The binder covered a surface of the Mop domain-containing protein, from an unclassified Hydrogenophaga, made up of an alanine-rich helical stretch, neighbouring strands and their connecting loops. All structures and binding effects described here were computed, not measured.

Target sequence: MVWVQLRTPGGASLTASVTRESADLLGLAPGLEVLALCKATAVTVLSAARVATAVKGDAAAQRCSLEGRVERVAKGADRDEVVLALEVGGHWVGFAPHPSTARVGSRAVATMPYAAFVVGLVG

Starting nanobody (VHH): QVQLVETGGGSVQAGDSLTLSCAASERLDSNWVVGWYRQVPGKEREPVAALDFYNGETNYADSVEGRFTISRDNAKNTMYLRMSSLKPEDTAVYYCAALRMGGSYTLKWYWGQGTQVTVSS

Backbone model:
Amino acid sequence: MVWVQLRTPGGASLTASVTRESADLLGLAPGLEVLALCKATAVTVLSAARVATAVKGDAAAQRCSLEGRVERVAKGADRDEVVLALEVGGHWVGFAPHPSTARVGSRAVATMPYAAFVVGLVG
Amino acid sequence: QVQLVETGGGSVQAGDSLTLSCAASERLDSNWVVGWYRQVPGKEREPVAALDFYNGETNYADSVEGRFTISRDNAKNTMYLRMSSLKPEDTAVYYCAALRMGGSYTLKWYWGQGTQVTVSS
Repeated sequence: MVWVQLRTPGGASLTASVTRESADLLGLAPGLEVLALCKATAVTVLSAARVATAVKGDAAAQRCSLEGRVERVAKGADRDEVVLALEVGGHWVGFAPHPSTARVGSRAVATMPYAAFVVGLVG
Repeated sequence: QVQLVETGGGSVQAGDSLTLSCAASERLDSNWVVGWYRQVPGKEREPVAALDFYNGETNYADSVEGRFTISRDNAKNTMYLRMSSLKPEDTAVYYCAALRMGGSYTLKWYWGQGTQVTVSS
């Protein structure tokens, strides 16, 4: 596995985990412009205290986090869809598991594993 | 580099109380979340409690909620875990942990070396 450091136009820093074969096939190198895709269902939205208790063991070390403020909540059956306005700019969509403390205006963290990203070239 | 040192572990009887302390080597400001984890040999380390230094929010594992309390002493740069109504199942090595929040950085945990808690029947 290769860890790829990414920076969005809004200034967010992210890490993606890709196979060495994929990195080689894509020609990944510093300065290359790429697309990074992450399904909203791989994004968990939690309060900061809940982020600290949400992931067991060493798995917590391989996750990105993005701080933001809850802008919108759509209630779901077993989790809520949450739109965050990010501290670094932009918006991120994820899901808050029940029981959820996410409310419009509250501070929250979107967290996702490095492996949740798919990296591709810009065409 | 934040270094964390746990103290206060020991052997107690079921039903007893015990307070663990965690001293940080540098000042932890509002950008930090601190917590306690525990590990039984041969099992994964599991979260116990967390405290968000920004707003004071706490979160507890279901198995300890109502019995354990996480707190801090701002003046001493020290975090505490007060454990009440201890059960043999609480026997574990307890680790203090700190997570620096802020921006879009990768989550980076800092760990203490652990302190043993043993609860006898």

Residues are numbered sequentially along each chain, without an antibody numbering scheme. The starting nanobody, which had no reliable modelled pose, served as the first lead.

## Variant 1: G103L

G103L placed leucine at a CDR3 glycine with no established contacts. Predicted binding was essentially unchanged. The pose remained uncertain, and the mutation was dropped.

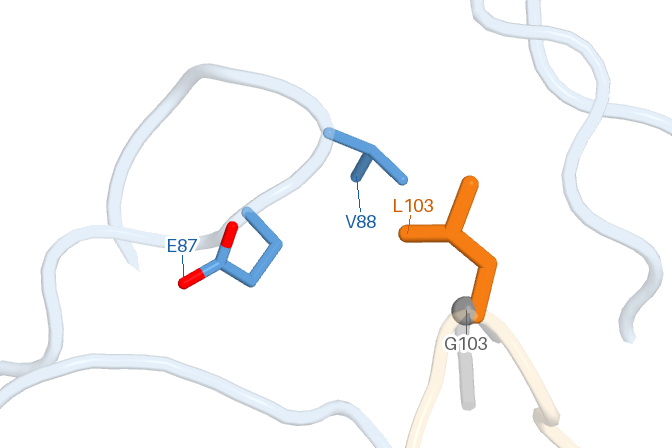
G103L near target E87 and V88, with the old side chain gray, the new one orange and target residues blue. These views use one predicted model apiece and draw its polar contacts as dashes; a bond that most other predictions lack is treated as absent in the text.

## Variant 2: T58W+G102F

T58W+G102F put aromatics into CDR2 and CDR3, where neither original residue had a known partner. The variant was expected to bind about as well as the current lead. W58 lay against target R103 with a backbone hydrogen bond, while F102 found no consistent contact. Neither was kept.

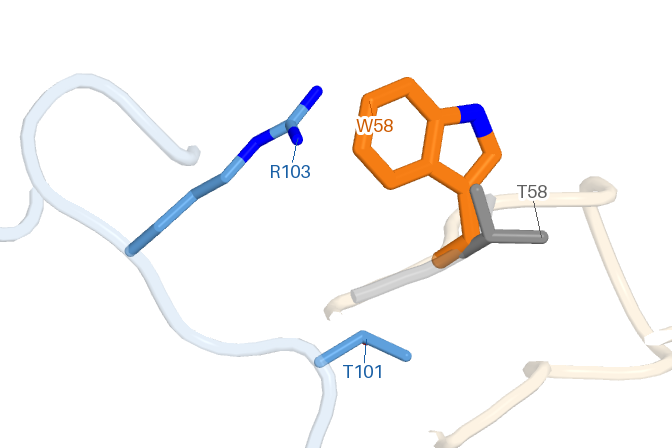
T58W beside target T101 and R103, with the old binder superimposed on the new pose.

## Variant 3: A50Y+E57L

A50Y+E57L enlarged one CDR2 residue and removed the charge of another, both without defined contacts. The pair was predicted to diminish binding. With no dependable pose to explain the loss, the starting sequence stayed in place.

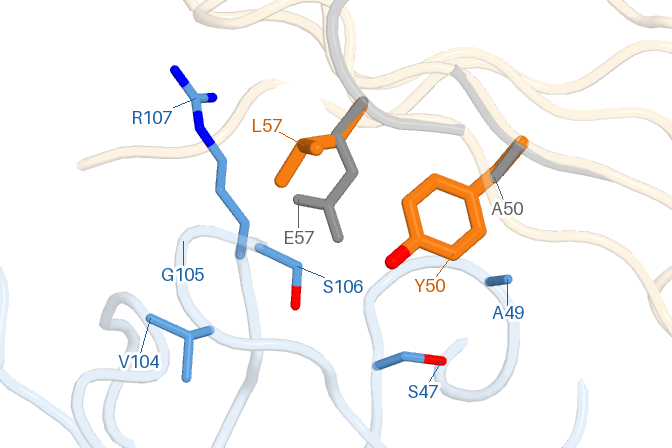
A50Y+E57L near target S47, A49 and R107, with the old binder superimposed on the new pose.

## Variant 4: Y54R+L107N

Y54R+L107N replaced a CDR2 tyrosine and a CDR3 leucine, again without established partners. This variant was expected to be a stronger binder and became the current lead. R54 formed a salt bridge with target E67, although it also lay against the like-charged target R107. Binder N107 packed on target R63, hydrogen-bonded to it backbone to backbone, and also bonded to target S65. These polar pairings probably helped define the pose, but their contributions were not separated.

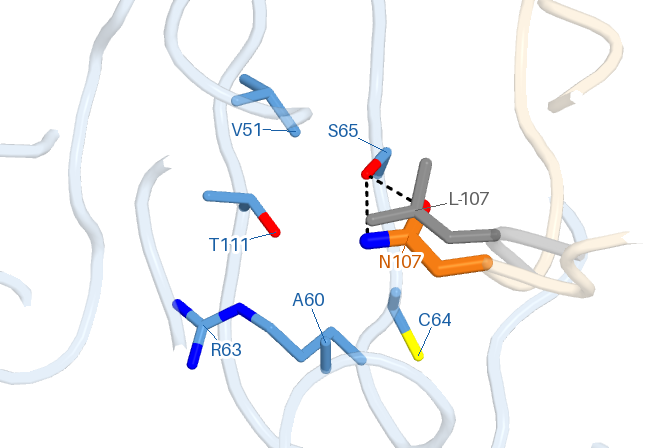
L107N among target R63, C64, S65 and T111.

## Variant 5: V33S+M101R

V33S+M101R altered CDR1 V33, which rested on target A48, and CDR3 M101, which touched target A48 and E67. Predicted binding was sharply diminished, and the variant was discarded. No reliable pose remained. Polar groups may have suited the nonpolar A48 poorly, though either mutation could have been responsible.

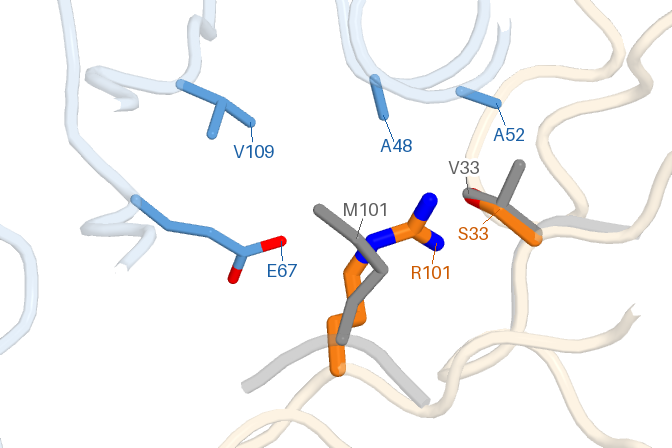
V33S+M101R near target A48, A52 and E67, superimposed on the earlier pose.

## Variant 6: M101F+S104P

M101F+S104P changed the same methionine and CDR3 S104, which packed on target A12 and hydrogen-bonded to the target S13 backbone. Expected binding stayed about level, so the current lead stood. F101 reached target A48, V51, S65 and V109, whereas P104 lost the hydrogen bond and only grazed the surface. A gain and a loss may have cancelled.

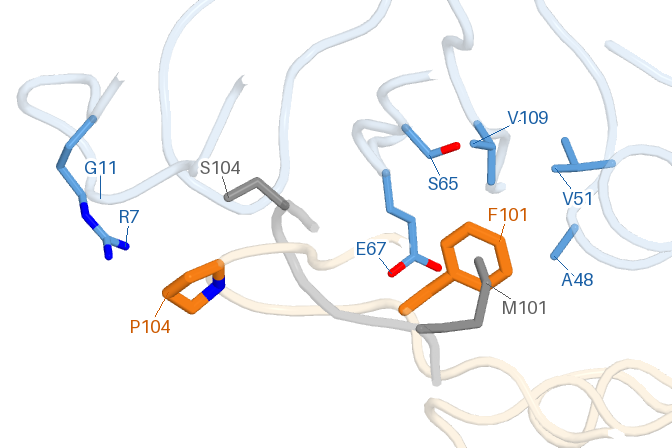
M101F+S104P with target R7, G11, A48, V51 and V109.

## Variant 7: T106D+W109F

T106D+W109F changed two CDR3 residues, which rested on target Y114 and A52, respectively. The pair was predicted to boost binding greatly and was carried forward. D106 kept its packing and added hydrogen bonds to target T15 and Y114, while F109 still met A52. A carboxylate accepting bonds from two hydroxyls was a plausible source of the gain, but the smaller ring may also have helped.

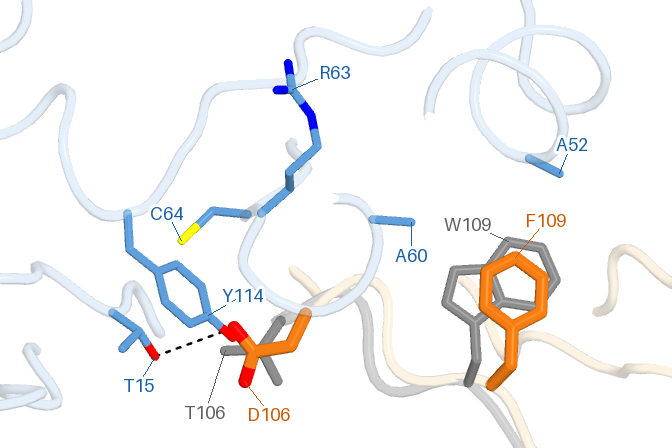
T106D+W109F with target T15, A52 and Y114.

## Variant 8: V33A+R54K

V33A+R54K shortened the valine on target A48 and exchanged the arginine that paired with target E67 and lay against target R107. A much weaker binder was expected, and the variant was rejected. Its pose was uncertain. As in variant 5, V33 had been replaced alongside another residue, so its role remained unresolved.

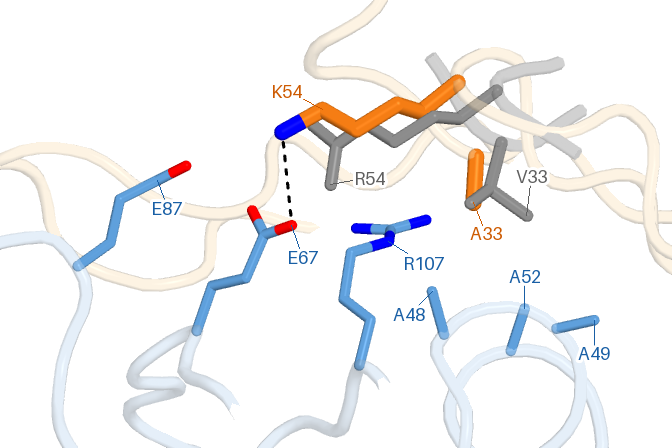
V33A+R54K near target A48, E67 and R107.

## Variant 9: M101V

M101V shortened the CDR3 side chain lying on target A48. It was predicted to boost binding and joined the current lead. V101 only brushed target E67, and binder R54 no longer packed on target R107. Added contact could not explain the gain; a stiffer loop or less crowding between positive charges might have.

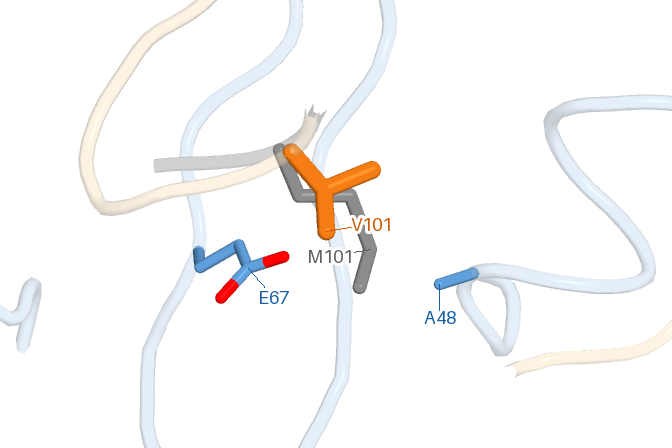
M101V near target A48 and E67.

## Variant 10: Y105K

Y105K replaced a CDR3 tyrosine that packed on target S65 and shared a backbone hydrogen bond with it. Lysine was predicted to diminish binding severely and was not retained. The pose became unreliable. Lysine offers the same backbone groups, so the ring probably helped hold this segment against the target strand.

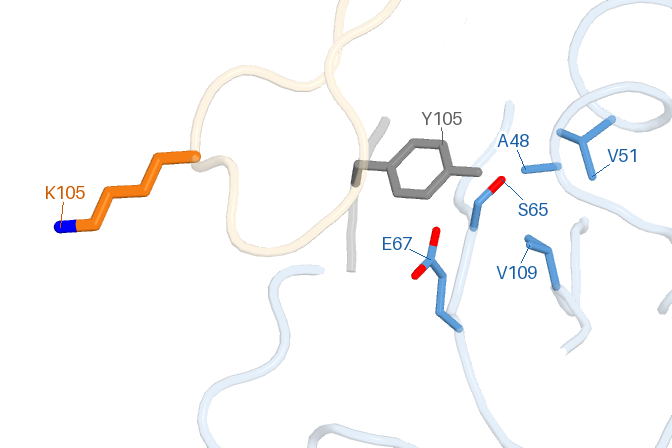
Y105K near target V51, S65 and V109, superimposed on the earlier pose.

## Variant 11: A50G

A50G removed the CDR2 methyl group that touched target A49. The variant was expected to be a far weaker binder, and alanine stayed. No dependable pose emerged. Glycine may have cost a snug nonpolar contact while loosening the binder's backbone.

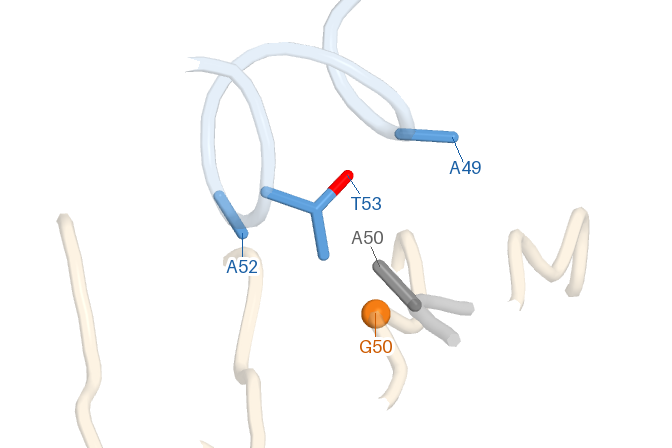
A50G facing target A49, A52 and T53.

## Variant 12: N107W

N107W enlarged the CDR3 asparagine bonded to target R63 and S65. Weaker binding was predicted, and the mutation was set aside. W107 kept both hydrogen bonds and packed widely, including on target V51, V55, C64 and T111. Binder V33 and F109 gained contacts, but framework E46 lost its packing and salt bridge with target K56. The bulky ring may have shifted the binder unfavorably.

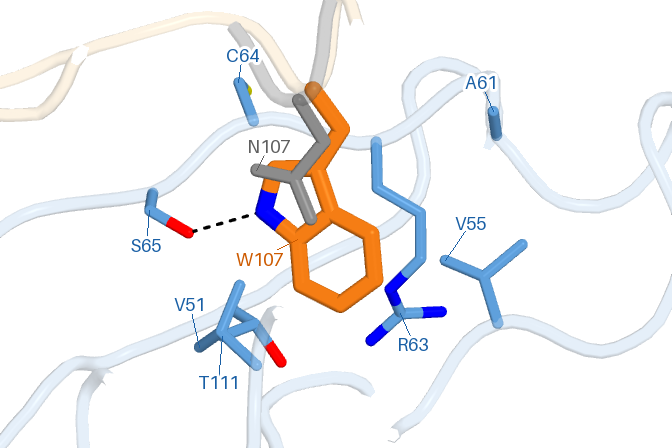
N107W among target V51, V55, R63, S65 and T111.

## Variant 13: A50G+G102P

A50G+G102P removed the methyl on target A49 and constrained a CDR3 glycine that skimmed target E67 and E87. The combination was predicted to diminish binding greatly and was dropped. The pose was again uncertain. A50G alone had done as much, leaving the proline's effect unknown.

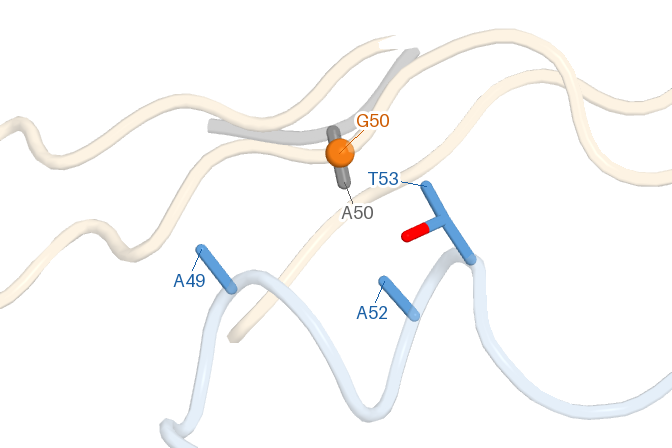
A50G near target A49, A52 and T53.

## Variant 14: R54K

R54K changed only the CDR2 residue paired with target E67. Despite the conserved charge, a much weaker binder was expected, so arginine remained. K54 kept the salt bridge but lay against target R107. Binder G103 gained a backbone hydrogen bond to target E87, and the framework salt bridge to target K56 disappeared. Arginine's broader charged group probably engaged E67 better, and this mutation could by itself account for variant 8.

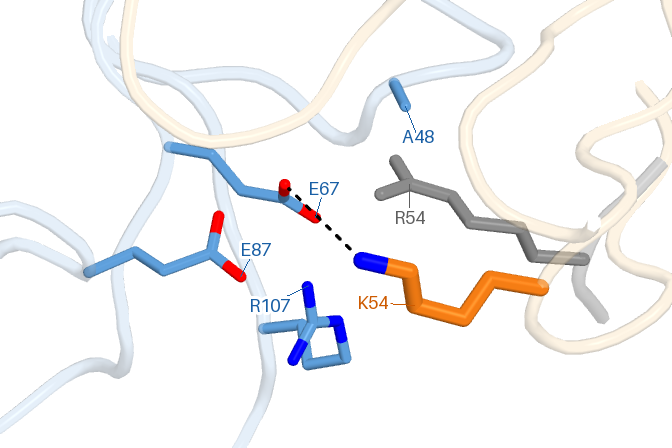
R54K with target E67, E87 and R107.

## Variant 15: G103A+Y105R

G103A+Y105R changed two CDR3 residues that made backbone hydrogen bonds with target E67 and S65, respectively. Together they were predicted to diminish binding sharply, and neither was adopted. No reliable pose was found. The result echoed Y105K, although losing glycine's flexibility may have contributed.

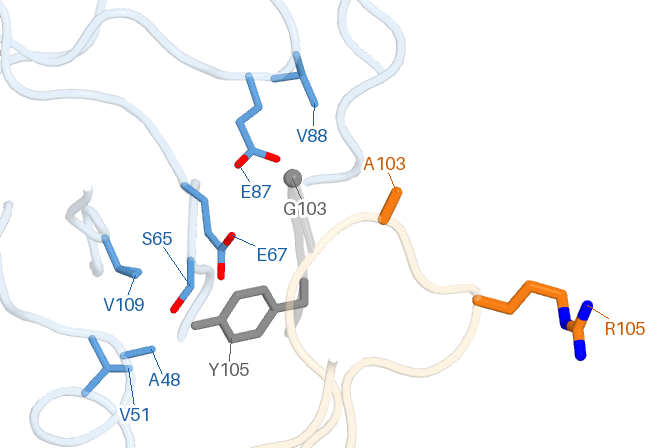
G103A+Y105R near target S65, E67 and V88, superimposed on the earlier pose.

## Variant 16: T58D

T58D added a charge at a CDR2 position that only grazed target A49. Predicted binding hardly moved, and the current lead was retained. D58 stayed equally peripheral. The salt bridge between binder E46 and target K56 was lost here too, suggesting that it was dispensable.

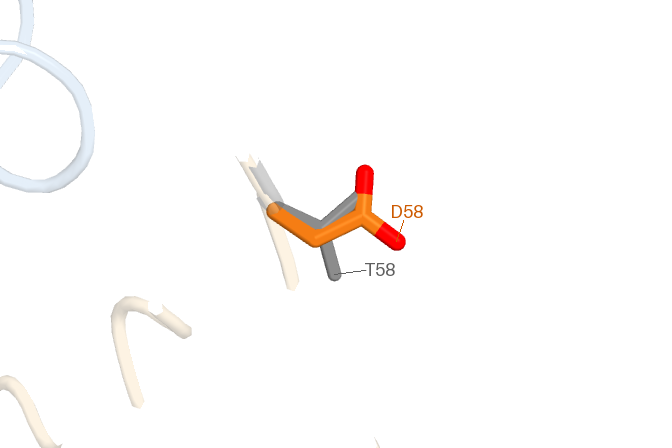
T58D, with no target residue close enough to be drawn.

## Variant 17: D106Y

D106Y replaced the CDR3 aspartate bonded to target T15 and Y114. This was expected to be a far weaker binder and was discarded. The pose lost definition, probably because a large ring could not reproduce the compact carboxylate's hydrogen bonds.

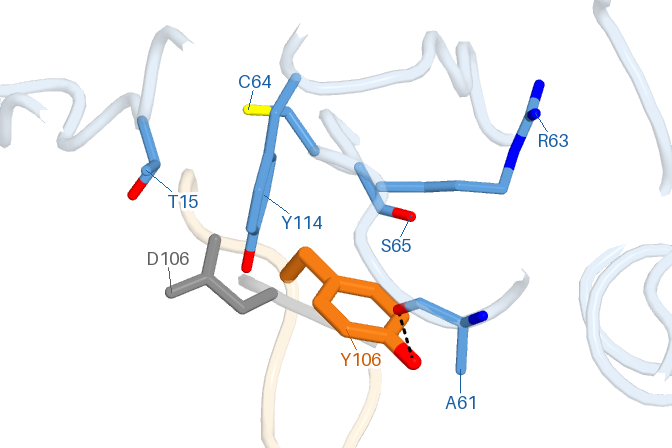
D106Y near target T15, R63 and Y114.

## Variant 18: G102R+G103K

G102R+G103K replaced two CDR3 glycines, the first skimming target E67 and E87, the second bonded backbone to backbone with E67. The pair was predicted to diminish binding greatly and was rejected. R102 formed a salt bridge with E87, and K103 touched target V88, but the backbone bond vanished and binder R54 again met target R107. The new charge pairing apparently could not offset a disturbed loop.

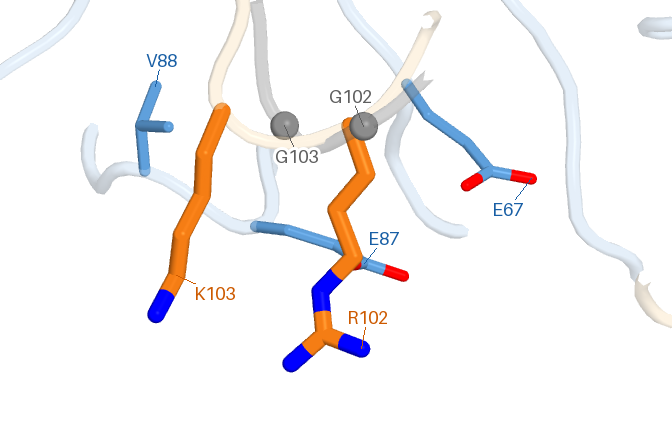
G102R+G103K with target E67, E87 and V88.

## The resulting design and the target's preferences

Variant 9, carrying Y54R+M101V+T106D+L107N+W109F, was the best overall. It had a confidently modelled interface and was expected to be a far stronger binder than the starting nanobody.

Final sequence: QVQLVETGGGSVQAGDSLTLSCAASERLDSNWVVGWYRQVPGKEREPVAALDFRNGETNYADSVEGRFTISRDNAKNTMYLRMSSLKPEDTAVYYCAALRVGGSYDNKFYWGQGTQVTVSS

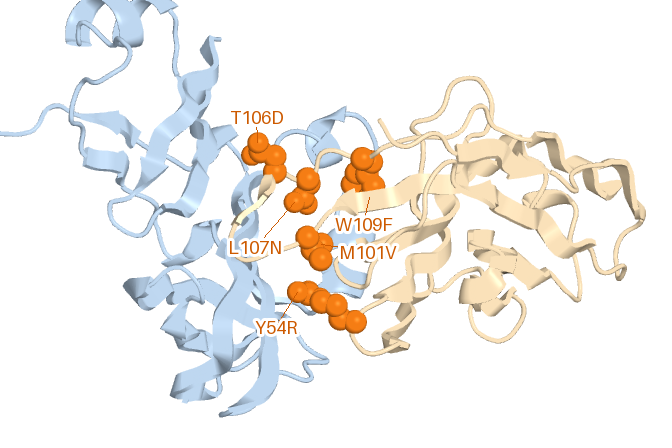
The final complex, with the target pale blue, the binder pale orange and side chains differing from the start as orange spheres.

The predictions favored a CDR3 lying along the target strand, with binder G103, Y105 and N107 making backbone hydrogen bonds to target E67, S65 and R63. The preferred side chains were tyrosine at 105, aspartate at 106 for target T15 and Y114, and compact asparagine at 107. Binder S104 added a bond to target S13. Valine outperformed methionine at binder position 101, and arginine outperformed lysine at 54, opposite target E67.

On the helix, nonpolar binder V33, A50 and F109 met target A48, A49 and A52. Binder E57 and N59 hydrogen-bonded to target S47 and T53, while framework Y37 and E44 through P47, which were never varied, covered target A52, T53, K56 and G57.

The predictions argued against glycine at binder position 50, basic residues at 105, large aromatics at 106 or 107, and replacing both glycines at 102 and 103 with basic residues. They favored preserving the backbone pairing and closely fitted polar contacts over adding bulk or charge.